Student: The target is valyl-tRNA synthetase from Halioglobus, possibly just one domain of it: MARRDALWDIDRLFIMEEKMRYSPIVLALFAIASQAQDAPIDRNSYCSNIANFAERAMQNRQAGLPPGSQINNIRLYFTTDAEREAANALVESAWKKKQASTPRRQQIQTNRFRDNAEEYCLKGKIFP

The starting binder is a nanobody, numbered sequentially: QVQLQESGGGLVQPGGSLRLSCAASGDSYIFFQWGWYRQAPGHQRELVAVKDNGGKTTYTESVKGRFTISRDNARKMVYLQMNSLKPEDTAVYYCNAKAFSLGDVSPEDYDYWGQGTQVTVSS

Co-folded model of the target and the binder:
Amino acid sequence: MARRDALWDIDRLFIMEEKMRYSPIVLALFAIASQAQDAPIDRNSYCSNIANFAERAMQNRQAGLPPGSQINNIRLYFTTDAEREAANALVESAWKKKQASTPRRQQIQTNRFRDNAEEYCLKGKIFP
Amino acid sequence: QVQLQESGGGLVQPGGSLRLSCAASGDSYIFFQWGWYRQAPGHQRELVAVKDNGGKTTYTESVKGRFTISRDNARKMVYLQMNSLKPEDTAVYYCNAKAFSLGDVSPEDYDYWGQGTQVTVSS
Repeated sequence: MARRDALWDIDRLFIMEEKMRYSPIVLALFAIASQAQDAPIDRNSYCSNIANFAERAMQNRQAGLPPGSQINNIRLYFTTDAEREAANALVESAWKKKQASTPRRQQIQTNRFRDNAEEYCLKGKIFP
Repeated sequence: QVQLQESGGGLVQPGGSLRLSCAASGDSYIFFQWGWYRQAPGHQRELVAVKDNGGKTTYTESVKGRFTISRDNARKMVYLQMNSLKPEDTAVYYCNAKAFSLGDVSPEDYDYWGQGTQVTVSS
């Protein structure tokens, strides 16, 4: 995920050594830009990230790794107690699922878990 | 399957307090709503308190300010703290939890109920 550093770009806007004459249109564009600075992440993008987290959790479960393999991922992706609680519940759910006997079945379980996590996130039933 | 077991009921004098507990055991499900309901003789079961994943709580009007629902996710426990109890609070109290399993082919919402615990507020 690319980090947005748009704020430093605003500072560079003003380095143009004052040779510009500001028109009413330019001033209006500045006002519009500053008002649209912080759009909240939409639910679809949020739940897509949750689906990716669920996919990795089930991949690790199906590969036979212990549930502790997710501790660092939980800490990296989630900062609130509510999110970490939801992430722990999701990991617990993944490790209660039986490890499938073949790589193809393992992939099917992984895809299913990912898709179900996204669906329930979109329904507002997991993750705040 | 999830099993819910209530405890903490009993006989108490008006104005007293009780704390109900509900333990969840069994398969690992993701819970998204927890609740307490009650049923007095001759009445239908009614909502007492509900808590969702976002931490939002809802109480029936007659218990607001007196009852508090809480949970301990590490212990898989849900509680109902009941203060300033009145004879009208006499009922069987039921723990309810709503859950789903992400590992199913087509996951569905599941609704689990405990067997109930008696609360009696004697006059």

Tutor: Every structure and outcome here comes from computation, not from an assay.

Student: The first step is N53E+F100D. Binder Asn53 hydrogen-bonds to the backbone of target Lys125, and Phe100 rests against target Tyr120, Lys125 and Ile126. Is this neutral for binding?

Tutor: No, it's predicted to be detrimental, and no reliable pose emerges. A charge at 100 probably suits that largely nonpolar patch poorly, though Glu53 may share the blame.

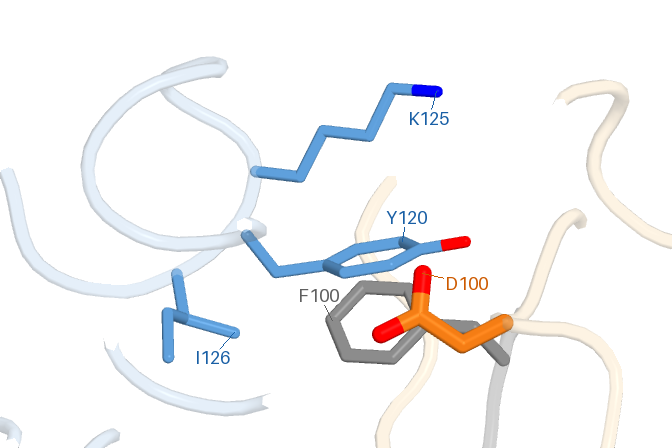
F100D overlaid on the baseline pose near target Tyr120, Lys125 and Ile126, with the old side chain gray, the new one orange and target residues blue. Dashes in these pictures mark polar contacts in a single prediction; a bond that most other predictions lack is treated as absent in the text.

Student: Back on the starting design, take F100Y+L102D+D104S+E108R. Besides Phe100's patch, this involves Leu102, which lies against target Leu90, Phe113, Asn116 and Ala117. The backbones of Leu102 and Asp104 bond to target Asn116, and Glu108 grazes target Tyr120. Keep or toss?

Tutor: Toss; predicted binding worsens, with no dependable placement. My main suspect is Asp102, since burying a carboxylate among hydrophobic groups is costly.

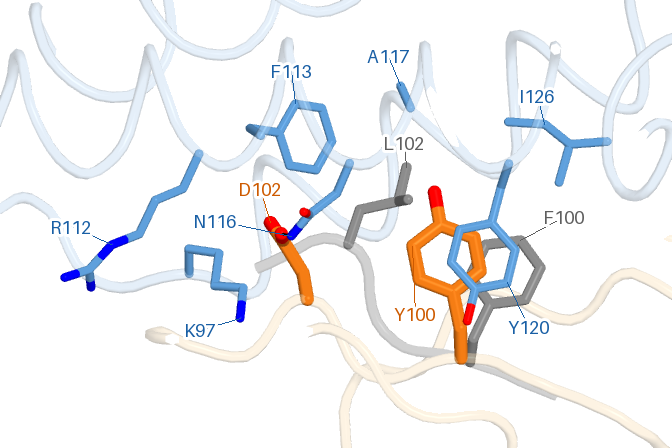
L102D and F100Y near target Phe113, Asn116, Ala117 and Tyr120.

Student: How does binding shift with S28M+N53D+P107L+D109L? Ser28 touches target Lys96, and Asn53 has its backbone partner. Pro107 sits on target Asn116 and Tyr120, while Asp109 hydrogen-bonds to target Tyr120 and pairs with target Lys125.

Tutor: The prediction shifts downward, and the pose is uncertain. Leucine can make neither of Asp109's side-chain bonds, which is one plausible cause.

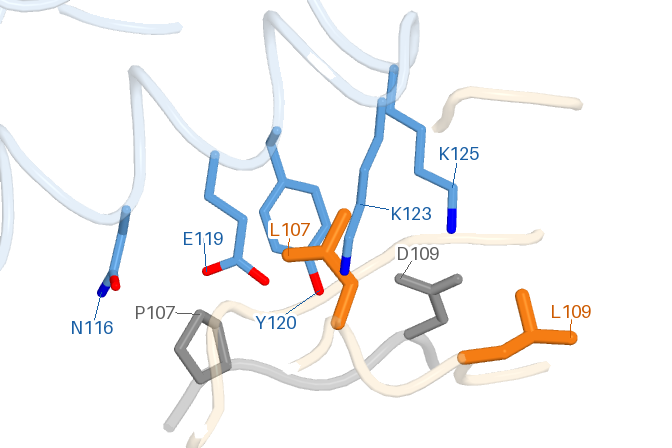
P107L and D109L overlaid on the baseline pose near target Asn116, Tyr120 and Lys125.

Student: Is F100Y+D109E neutral? Both original residues contact target Tyr120 and Lys125.

Tutor: No, it's modelled as detrimental, without a trustworthy pose. Both mutations are conservative, so this site may be sensitive to an added hydroxyl or a longer acid.

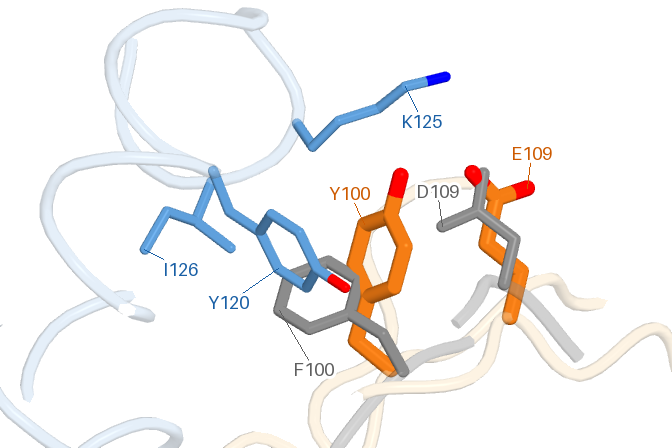
F100Y and D109E near target Tyr120, Lys125 and Ile126.

Student: G26Q+D109Y: keep or toss? Gly26 only brushes target Lys96, and Asp109 bridges target Tyr120 and Lys125.

Tutor: Toss; expected binding falls, and the binder finds no clear position. Tyrosine adds bulk and cannot form the salt bridge, which likely matters more than the peripheral glutamine.

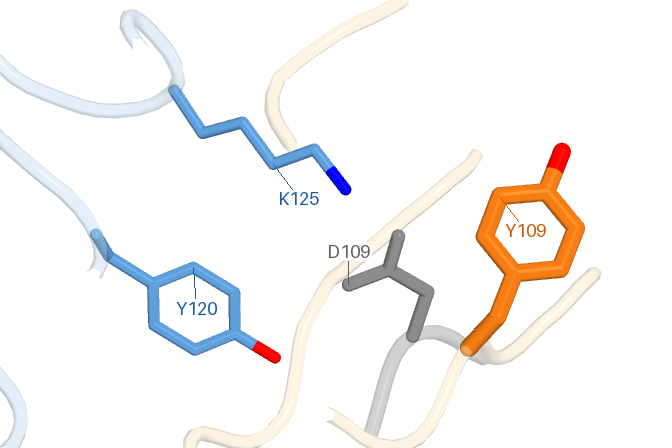
D109Y overlaid on the baseline pose near target Tyr120 and Lys125.

Student: What about S28D+F100L+D104Y+V105L? On the target, Ser28 meets Lys96, Phe100 covers the Tyr120 patch, Asp104's backbone bonds to Asn116, and Val105 leans on Arg112.

Tutor: Computed binding goes down. Four contact residues change together and no convincing pose remains, so the cause is unclear.

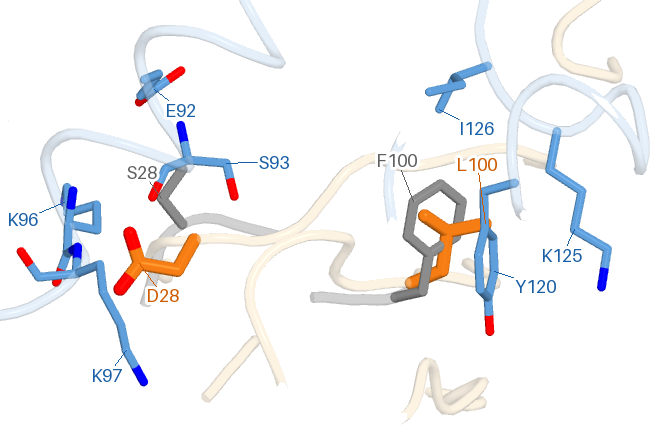
F100L and S28D overlaid on the baseline pose near target Lys96, Tyr120 and Lys125.

Student: Is S28K+F32V neutral? Ser28 lies by target Lys96, and Phe32 lies against target Lys125.

Tutor: No, it's predicted to hurt, and the pose is unresolved. Lys28 may be repelled by target Lys96 and Lys97, while valine offers the target's Lys125 less surface than a ring does.

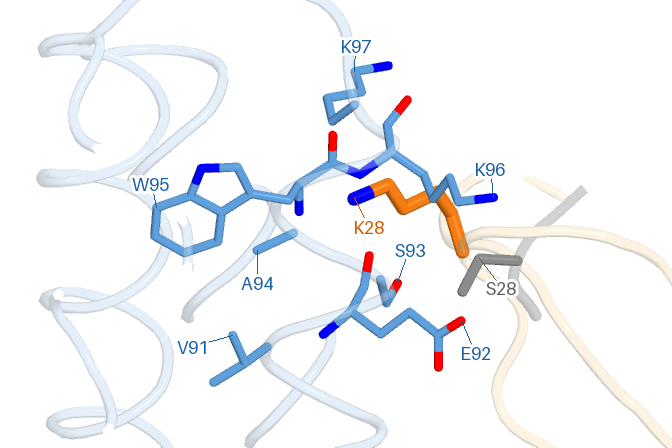
S28K overlaid on the baseline pose near target Ser93, Lys96 and Lys97.

Student: S28T+G54N+G103S+V105P: keep or toss? Ser28 touches target Lys96, Gly54 has no stable partner, Gly103's backbone bonds to target Lys97, and Val105 meets target Arg112.

Tutor: Keep; predicted binding improves, making this the baseline. Thr28 skims target Ser93 and Lys96, Asn54 stays free, Ser103 rests on target Lys97, and Pro105 retains target Arg112. Pro107 loses a backbone bond to target Tyr120. These contacts don't explain the gain, though proline might stiffen the CDR3 loop.

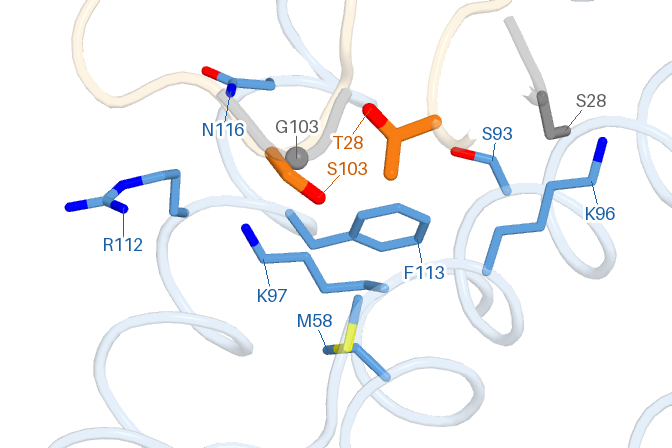
G103S and S28T near target Ser93, Lys96 and Lys97.

Student: How does binding shift with W34M+F100V? Trp34 has no lasting target contact, and Phe100 now touches target Tyr120 and Lys125.

Tutor: Upward in the prediction, so both carry forward. Val100 keeps those partners, and Met34 makes no steady contact. Leu102 gains target Tyr120, although a few contacts go, including binder Arg71's salt bridge to target Glu85. A smaller hydrophobe may let the loop settle differently, but Met34 could also contribute.

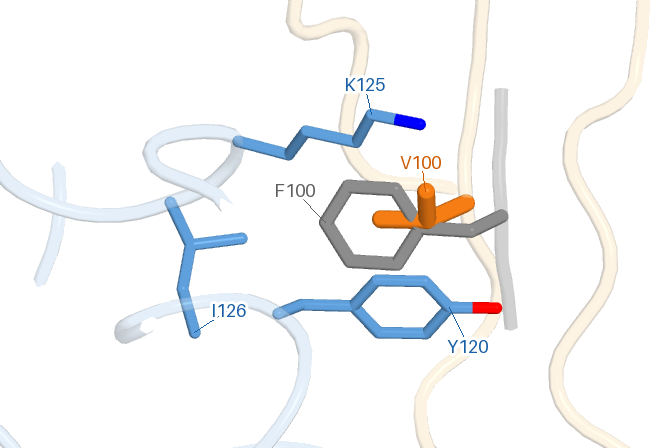
F100V near target Tyr120, Lys125 and Ile126.

Student: Is S101D+S103G neutral? Ser101 hardly reaches target Asn116 and Tyr120, and Ser103 rests on target Lys97.

Tutor: No, it's computed to be beneficial and becomes the baseline. Asp101 forms a salt bridge with target Lys97, while the restored Gly103 lightly touches that lysine and the nearby helix. The new charge pair plausibly outweighs losing Asn53's hydrogen bond and Leu102's contact with target Leu90.

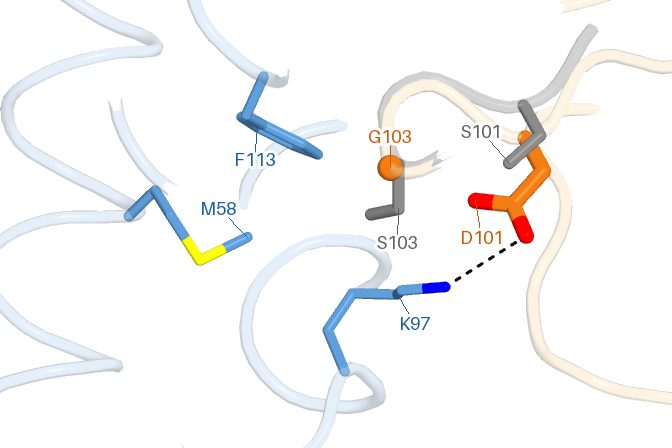
S103G and S101D near target Met58, Lys97 and Phe113.

Student: G26V+F31I+Q33S+E108R: keep or toss? The first three hold no steady target contact, and Glu108 grazes target Tyr120.

Tutor: Keep; modelled binding improves, giving a new baseline. Val26's backbone bonds to target Lys96, Ile31 and Ser33 remain unengaged, and Arg108 still only grazes. Ile30 gains target Ala89 and Leu90, and Asp109 adds a backbone bond to target Tyr120. The benefit may come from reshaping the CDR1 loop, but no single mutation can be credited.

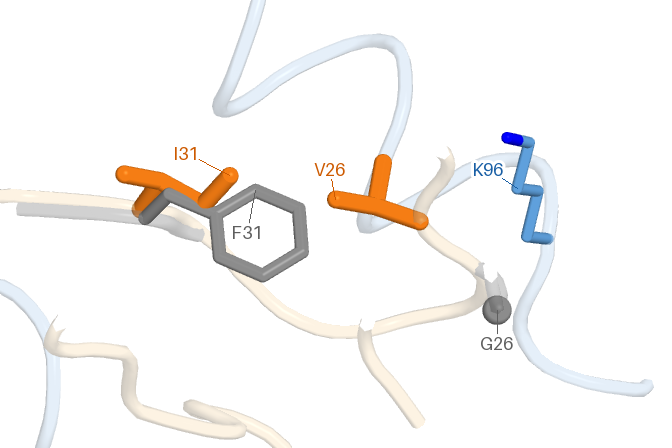
G26V and F31I, with target Lys96.

Student: How does F32Y+L102R+P107S+D109E shift things? On the target, Phe32 meets Lys125, Leu102 nestles among Phe113, Asn116, Ala117 and Tyr120, Pro107 covers Asn116 and Tyr120, and Asp109 holds Tyr120 and Lys125.

Tutor: Predicted binding drops sharply, with no credible pose. A long, charged arginine in leucine's hydrophobic site is a likely cause, and three other contact residues are disturbed too.

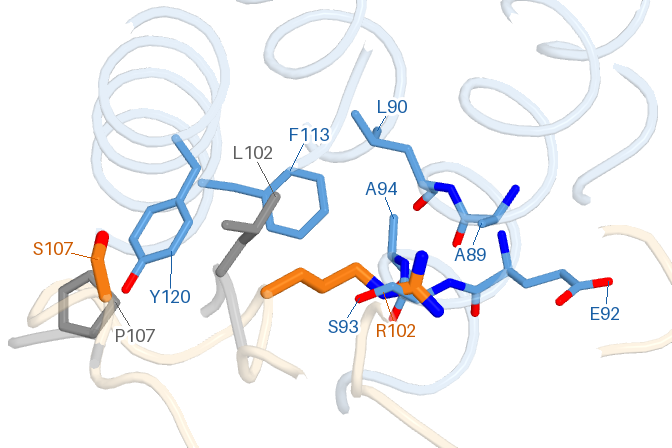
L102R and P107S overlaid on the baseline pose near target Leu90, Phe113 and Tyr120.

Student: Is F32N+G103Q neutral? Phe32 lies against target Lys125, and Gly103 makes only glancing contacts around target Lys97 and Phe113.

Tutor: No, it's predicted to be strongly detrimental. Asn32 still touches target Lys125, and Gln103 reaches target Met58, Lys97, Phe113 and the Ser93 backbone. However, Asp101 loses its salt bridge and Asp109 its hydrogen bonds to target Tyr120. Glutamine may wedge the loop out of place, trading valuable contacts for poorer ones.

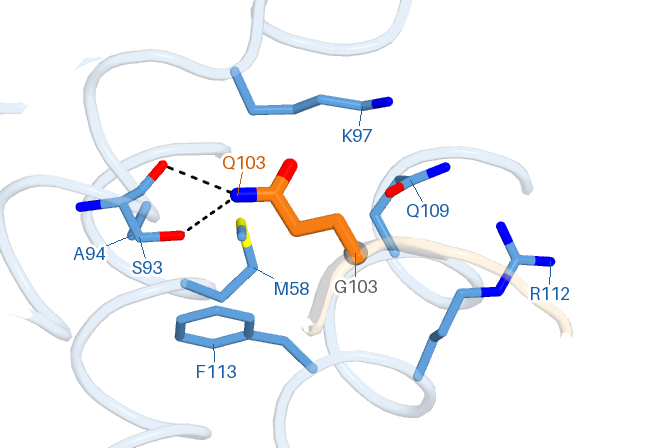
G103Q near target Met58, Ser93, Lys97 and Phe113.

Student: N54G+V100I+L102E+G103R: keep or toss? Asn54 now touches target Pro128, Val100 meets target Tyr120, Leu102 fills its site by target Phe113, and Gly103 skims the surface alongside.

Tutor: Toss; expected binding is far worse, and the placement is unreliable. Position 102 again receives a charge, and arginine at 103 may be both crowded and repelled by target Lys97 and Arg112.

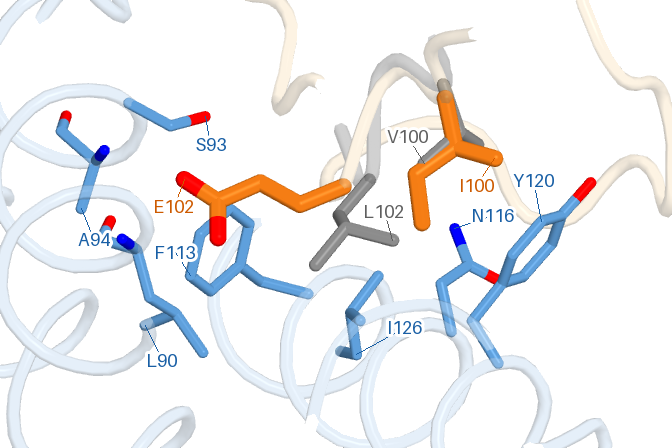
L102E and V100I overlaid on the baseline pose near target Phe113, Asn116 and Tyr120.

Student: How does binding shift with G103R+D104Y+P107A+D109S? Gly103 sits near target Lys97, Asp104 and Pro107 contact target Asn116, and Asp109 links target Tyr120 and Lys125.

Tutor: Steeply downward in the prediction, with no settled pose. Bulk at 103 and the missing acid at 109 are both plausible reasons.

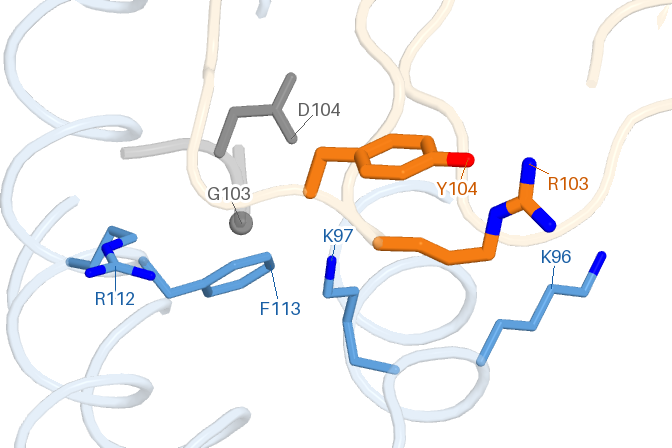
G103R and D104Y overlaid on the baseline pose near target Lys97, Arg112 and Phe113.

Student: Is T28S+D101S neutral? Thr28 now bonds through its backbone to target Ser93 and touches target Lys96 and Lys97. Asp101 pairs with that same Lys97.

Tutor: No, computed binding is much weaker. Ser28 keeps threonine's contacts, but Ser101 forfeits the salt bridge, and Asp109 loses its backbone bond to target Tyr120. That points toward Asp101, although it never changes alone.

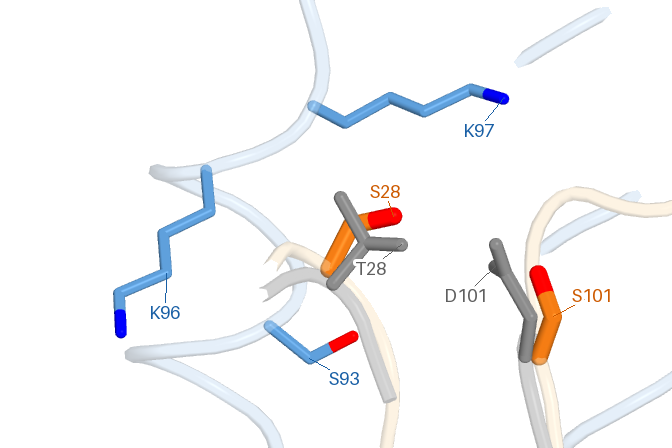
T28S and D101S near target Ser93, Lys96 and Lys97.

Student: Which design comes out best?

Tutor: The baseline reached with G26V+F31I+Q33S+E108R, which has a confidently modelled interface and far better predicted binding than the start: QVQLQESGGGLVQPGGSLRLSCAASVDTYIIFSMGWYRQAPGHQRELVAVKDNNGKTTYTESVKGRFTISRDNARKMVYLQMNSLKPEDTAVYYCNAKAVDLGDPSPRDYDYWGQGTQVTVSS

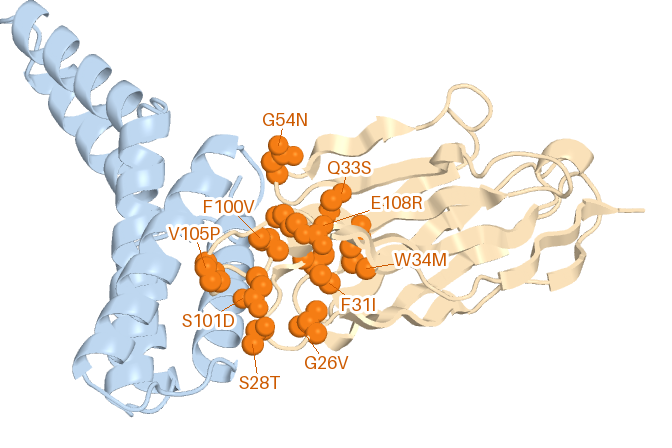
The final complex, with the target pale blue, the binder pale orange and side chains that differ from the start as orange spheres.

Student: So what does this target want from a binder?

Tutor: The predictions favor a CDR3 with a hydrophobic center and well-placed acids. Leu102 sits among target Phe113, Ala117 and Tyr120, with compact Val100 and Pro107 also against that tyrosine and Pro105 against target Arg112. Asp101 pairs with target Lys97, and Asp109 holds target Lys125 and Tyr120. The backbones at 102 and 104 bond to target Asn116.

Outside that loop, Val26 and Thr28 make backbone bonds to target Lys96 and Ser93, hydrophobic Ile30 covers target Ala89 and Leu90, and Phe32 meets target Lys125. Framework Asn73 and Lys76 supply polar partners for target Glu85 and Glu92.

The predictions disfavor charge at 102, anything bigger than glycine or serine at 103, and replacing Phe32, Asp101 or Asp109, even with glutamate at 109. Since every step combines mutations, these preferences remain inferences.